User: My target is an MliC family protein from Paludibaculum, possibly a single domain of it. What site is my 72-residue minibinder dealing with?

Target sequence: MLLASTLASATDLVVTLPGSKLLSRKVVQYSCDASAVKIGLPAVPFDVEYINGSGNNLATVPILGGLLIFANVSSASGARYAAQQYIWWEAKGSATLYLDSPAQKDKSVCQPVTRK

Starting binder: DDRTEIRFPLDLPLDAALDAARTVAQALGPDADRVTVELRPADGPPRSLTVELVDRRRVGGRVFLWYRYRLD

Modelled complex:
Amino acid sequence: MLLASTLASATDLVVTLPGSKLLSRKVVQYSCDASAVKIGLPAVPFDVEYINGSGNNLATVPILGGLLIFANVSSASGARYAAQQYIWWEAKGSATLYLDSPAQKDKSVCQPVTRK
Amino acid sequence: DDRTEIRFPLDLPLDAALDAARTVAQALGPDADRVTVELRPADGPPRSLTVELVDRRRVGGRVFLWYRYRLD
Repeated sequence: MLLASTLASATDLVVTLPGSKLLSRKVVQYSCDASAVKIGLPAVPFDVEYINGSGNNLATVPILGGLLIFANVSSASGARYAAQQYIWWEAKGSATLYLDSPAQKDKSVCQPVTRK
Repeated sequence: DDRTEIRFPLDLPLDAALDAARTVAQALGPDADRVTVELRPADGPPRSLTVELVDRRRVGGRVFLWYRYRLD
């Protein structure tokens, strides 16, 4: 019997799109406020990759030591992405991770890291 | 025959990985009539989820989209 939990952690998700569909991939490094670790974000700066076909389609965010794939959802302002119970909301150059719940108590505000 | 591939290394159990695949296919589906998502575990056969737009109807100014999901 294999230690399946260790090997199962190496699963790749491969998305194949038809034809010559153009995709843009953009990486933004973020540094977040003191609430980051409590909500599951890394304590140090981390990368978020945005993958867009004809708009803001996907964002990948490291949460609890893994990579969570967020899908773009409708938003009145900014770009809103959802995965499981989380919302990643990007507006005006910053991003906020929060829980999609009535209480919505836990959140972390993140800023892009700018090189000097 | 040209295709674009996006790879995400996942650390998820199979059921959660299939949910992630469904989410990705739905997010990208409006931009394509067909999206194929493949799970490639390190120690097992690959699993493929195909999401295909099978109908598009305009009813009272609203657009409704119907998808077929196929897990291989």

Expert: The site is mostly strands, including target S9 to P18 and residues between I51 and A71, plus adjoining loops. All structures and shifts in binding described here are computed, and none has been checked by measurement.

User: What does V to A at binder position 37 do?

Expert: It is predicted to be beneficial and becomes the incumbent, the design that subsequent candidates build on. The starting binder has no reliable placement, whereas this one settles with A37, in its third strand, grazing target L13, V14 and V15. A smaller side chain may let the strands approach.

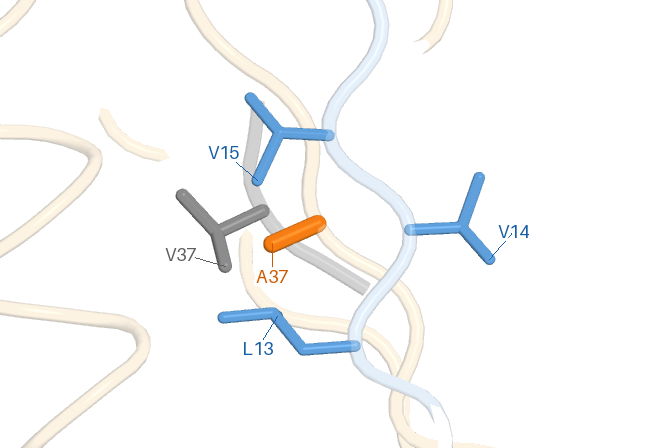
V to A at position 37, with the old side chain gray, the new orange, and target L13, V14 and V15 blue. Only one of the repeated predictions is pictured each time, with dashes for its possible hydrogen bonds; the text follows the consensus of the predictions, so the two can differ.

User: And R to E at position 40?

Expert: The replacement is predicted to be neutral, so R40 stays. Both residues pair with the backbone of target D12 and rest against V14. Glutamate brings a like charge near D12, apparently at little cost.

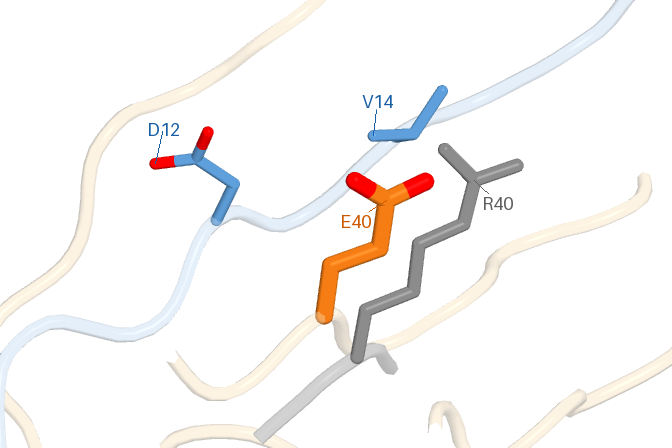
R to E at position 40, beside target D12 and V14.

User: What about R to N at position 3, I to V at 6 and A to F at 37?

Expert: This candidate underperforms in silico and is dropped. Binder R3 previously met target T16, and binder I6 met target L23 and I51; now the placement is uncertain. Phenylalanine may crowd position 37, but no replacement is isolated.

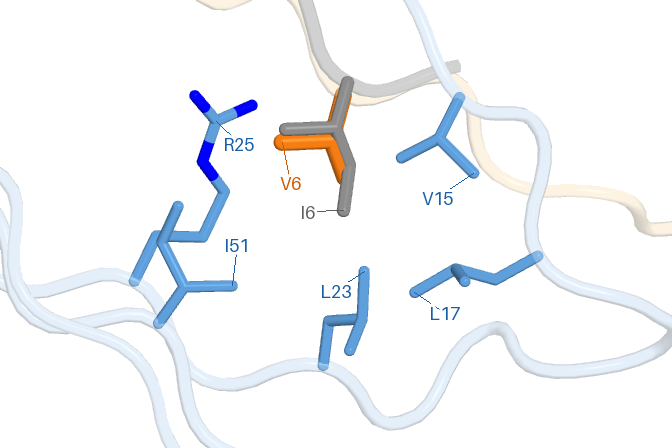
I to V at position 6, near target V15, L23 and I51.

User: E to D at position 5, L to F at 28 and A to K at 32?

Expert: Predicted binding is weaker, and the incumbent stands. Its E5 touches target V14, its L28 lies against target L17, N57 and L58, and its A32 skims target P18. The candidate has no dependable pose, leaving the cause unclear.

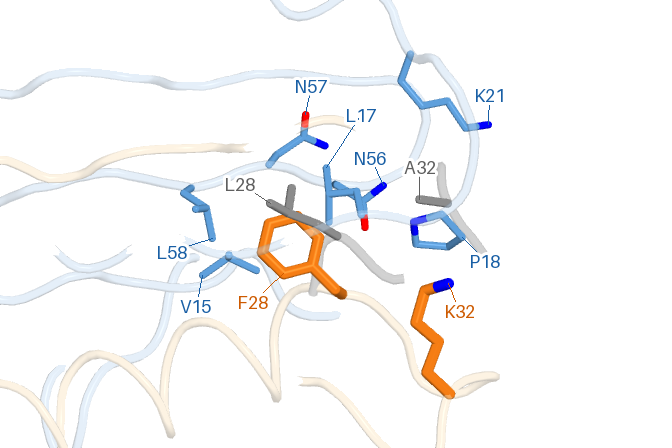
L to F at position 28 and A to K at 32, with target L17, P18 and L58.

User: E to A at position 5, A to Y at 17 and A to L at 37?

Expert: The set is predicted to be deleterious and is discarded. Binder A17 and A37 only brushed the target, and the candidate no longer docks convincingly. Bulk at 37 is again suspect, though either other replacement could be responsible.

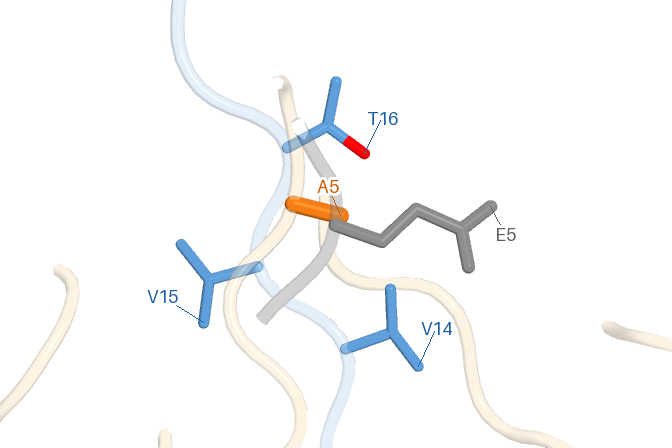
E to A at position 5, beside target V14, V15 and T16.

User: How do P to R at position 9 and L to F at 28 fare?

Expert: The modelled interaction gets stronger, and both are kept. Binder P9 hardly reached target D12, while R9 forms a salt bridge with it. Binder F28 retains leucine's contacts with target L17, N57 and L58, and binder T4 gains hydrogen bonds to target G19. Charge pairing or removing a strand proline could explain the gain.

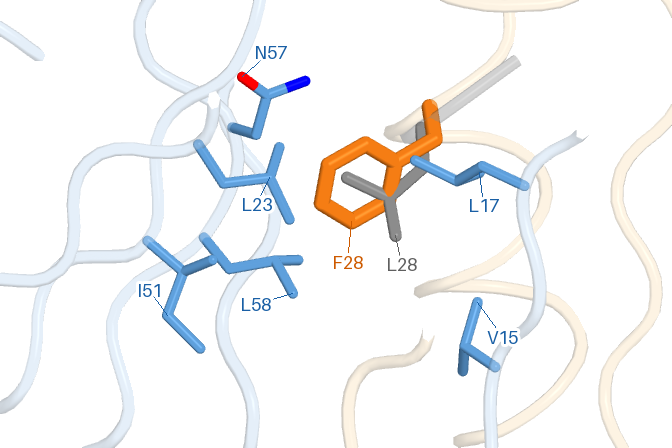
L to F at position 28, with target L17, N57 and L58.

User: D to R at position 11 with P to R at 13?

Expert: The pair underperforms in silico, so neither stays. Binder D11 grazed target S9; R11 instead hydrogen-bonds to the backbone of target G65, while binder R13 scarcely engages. Binder V24 loses its packing against target L58 and I69, which may outweigh the new polar contacts.

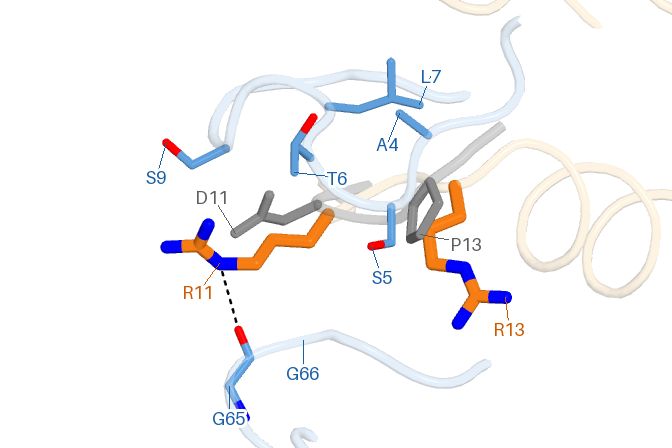
D to R at position 11 and P to R at 13, near target A4, S9 and G65.

User: E to F at position 5 and A to L at 32?

Expert: Predicted binding is far weaker, and both are rejected. Binder E5 and A32 rested on target V14 and P18 respectively, but with the larger hydrophobic residues no reliable pose emerges. Either could be responsible.

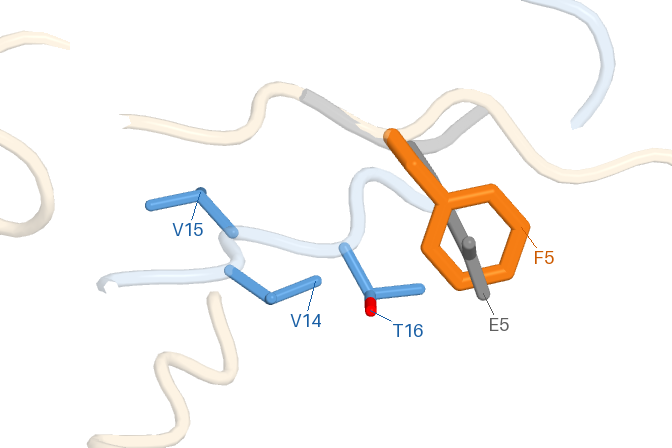
E to F at position 5, alongside target V14, V15 and T16.

User: D to G at position 11 and L to P at 65?

Expert: This candidate outperforms the incumbent in silico and replaces it. Where binder D11 made only glancing contact, G11 pairs with the backbone of target T11. Binder L10 now pairs with target L67, and binder L12 packs against target G66 and L68. Position 65 has no lasting contact either way, so glycine's flexibility is a plausible but unproven cause.

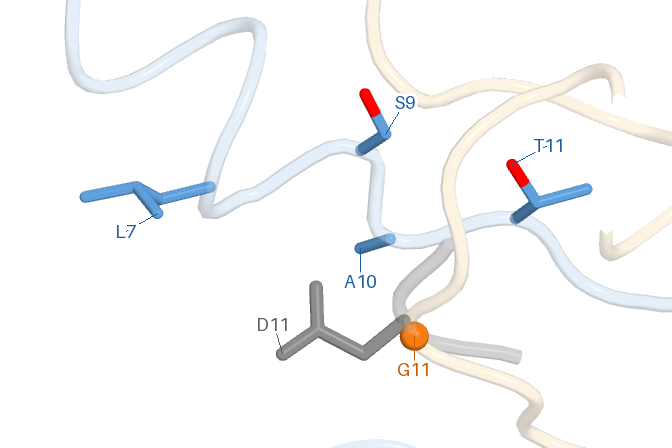
D to G at position 11, with target S9, A10 and T11.

User: D to A at position 2, E to L at 38 and Y to F at 67?

Expert: Together they are predicted to be beneficial, and all carry forward. Binder A2 keeps the backbone bond to target G19 and adds packing there. Binder L38 preserves the backbone pairing with target V14, and position 67 remains out of steady contact. Binder R9 loses its salt bridge, suggesting that it is dispensable.

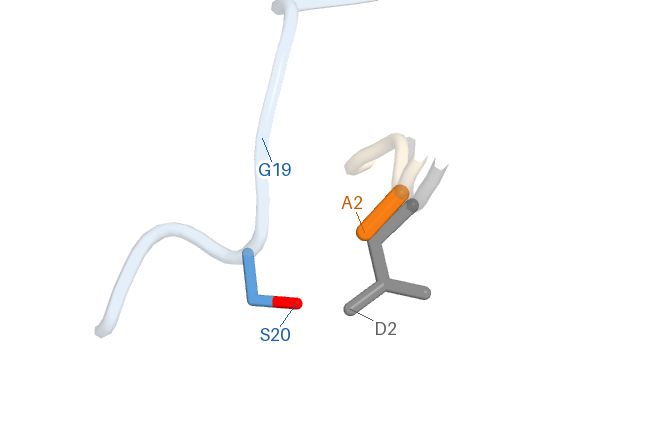
D to A at position 2, beside target G19 and S20.

User: What happens with R to Q at position 3 and T to S at 4?

Expert: The modelled interaction gets weaker, so the incumbent holds. Binder Q3 still touches target T16. Binder T4 engaged target L17, G19, K21 and L23, but S4 keeps only the backbone bond to L17. Threonine's branching may help shape this strand, although the replacements are not separated.

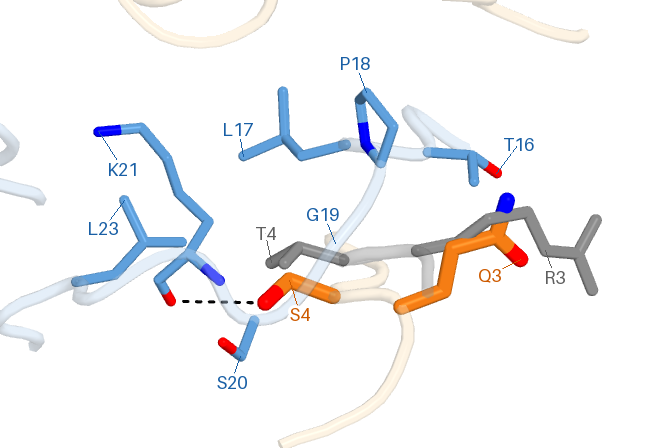
T to S at position 4 and R to Q at 3, with target T16, L17, G19 and K21.

User: V to L at position 51?

Expert: Predicted binding is stronger, and L51 is adopted. Neither residue contacts the target consistently. Elsewhere, binder I6 gains packing with target R25 and I51, and binder E5 with target T16, while some other contacts disappear. The effect seems indirect, perhaps through the binder's own packing.

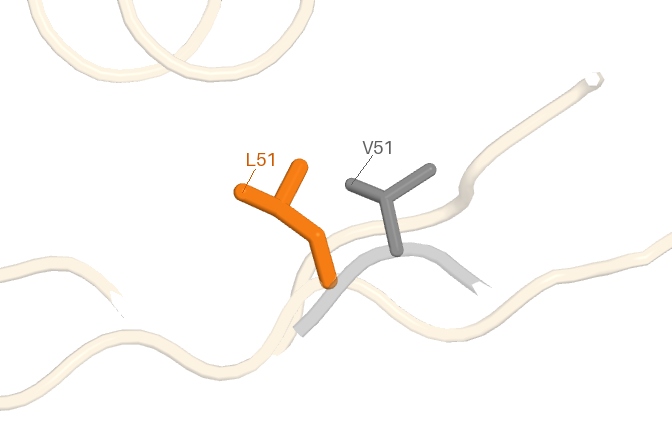
V to L at position 51, with no target residue close enough to draw.

User: F to L at position 8 and V to Y at 35?

Expert: They are predicted to be strongly deleterious and are dropped. Binder F8 nestled among target L13, I51, T60 and I69; L8 retains only the backbone bond to L13. Binder Y35 leans on target P18, which valine merely grazed. Lost aromatic packing is a likely cause, but tyrosine may contribute.

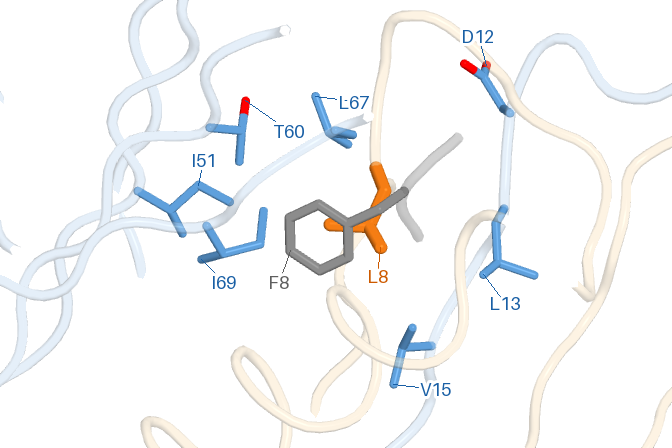
F to L at position 8, among target L13, I51, T60 and I69.

User: R to F at position 34?

Expert: Predicted binding is essentially unchanged, so R34 remains. Either side chain only skims target P18, which may be why its chemistry matters little.

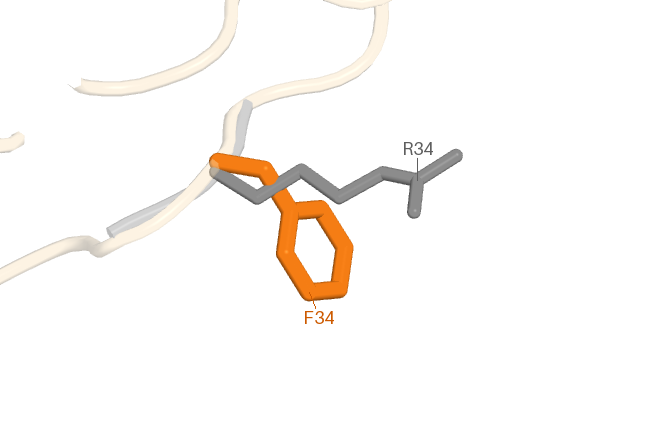
R to F at position 34, with no target residue near enough to show.

User: E to K at position 5 and F to L at 28?

Expert: The pair is neutral in silico, and the incumbent stays. Binder K5 covers target V14 and T16 as glutamate did, despite the reversed charge. Binder L28 keeps target L17, L23 and L58 but loses I51, G53 and S54. New packing between binder V24 and target L58 may compensate.

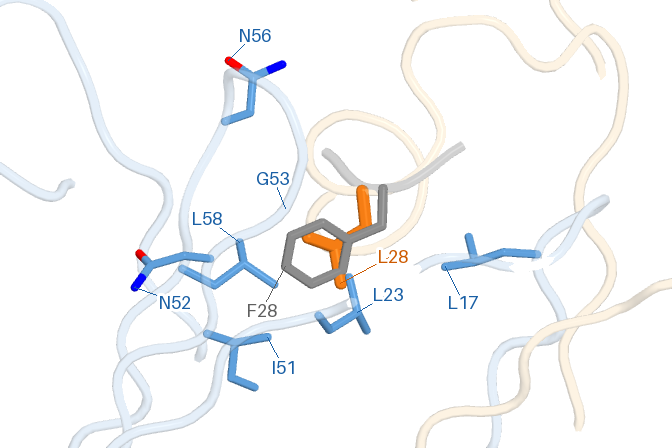
F to L at position 28, with target L17, L23, I51 and L58.

User: T to Q at position 4 and F to Q at 8?

Expert: This candidate underperforms by a wide margin in silico and is set aside. It cannot be placed with confidence. Glutamine probably substitutes poorly for binder T4 at the target's G19 loop, for binder F8 on its hydrophobic patch, or both.

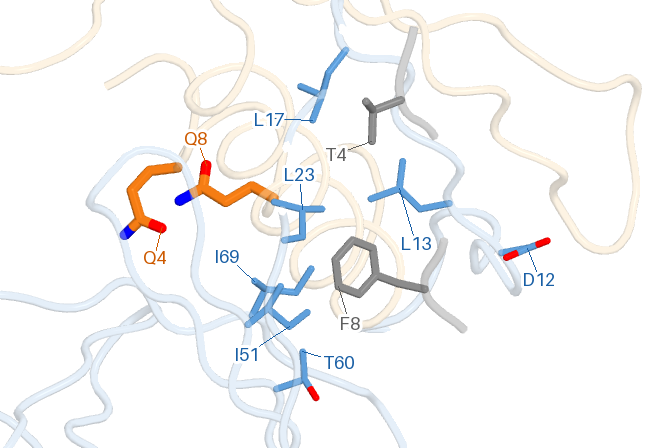
T to Q at position 4 and F to Q at 8, overlaid on the earlier pose near target L13, L17 and I69.

User: L to V at position 14 and V to A at 35?

Expert: Predicted binding is weaker, and neither is kept. Binder L14 had a backbone bond to target A8, whereas binder V14 just brushes target T11. Position 35 stays in light contact, and binder I6 loses target R25 and I51. The smaller residues may support the interface less well.

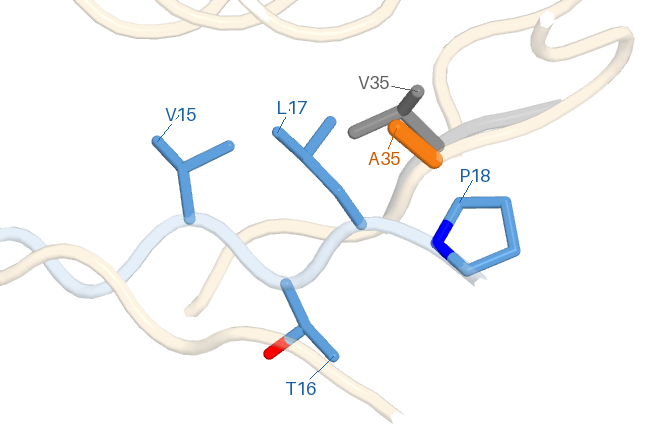
V to A at position 35, near target V15, T16, L17 and P18.

User: Which design comes out best overall?

Expert: The candidate that introduced L51, with predicted binding far stronger than the start's and a confidently modelled interface. It also carries A2, R9, G11, F28, A37, L38, P65 and F67.

Final sequence: DARTEIRFRLGLPLDAALDAARTVAQAFGPDADRVTALLRPADGPPRSLTLELVDRRRVGGRVFPWFRYRLD

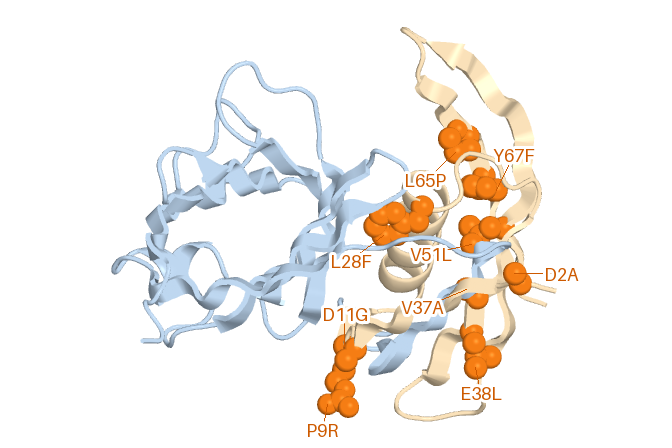
The final complex, with the target pale blue, the binder pale orange and side chains differing from the start as orange spheres.

User: So what does this target want from a binder?

Expert: The predictions favor backbone pairing along both sides of the target strand around T11 to L17, using binder positions 2 to 14 on one side and 36 to 42 on the other. Hydrophobic packing accompanies it: binder F8 against target L13, I51, T60 and I69, binder V24 against target V15 and I69, and binder F28, where leucine also seems tolerated, against target L17 and L58.

Within the binder, they favor a small alanine at 37 and leucine at 51, each supported by a single replacement. Evidence from combined replacements points to threonine at 4, an aromatic ring at 8 and glycine at 11. Charge appears to matter little at 34 and 40.

They disfavor combinations that enlarge 37 or 32, replace T4 or F8, shrink 14 and 35, or put arginines at 11 and 13, though each replacement's share remains uncertain.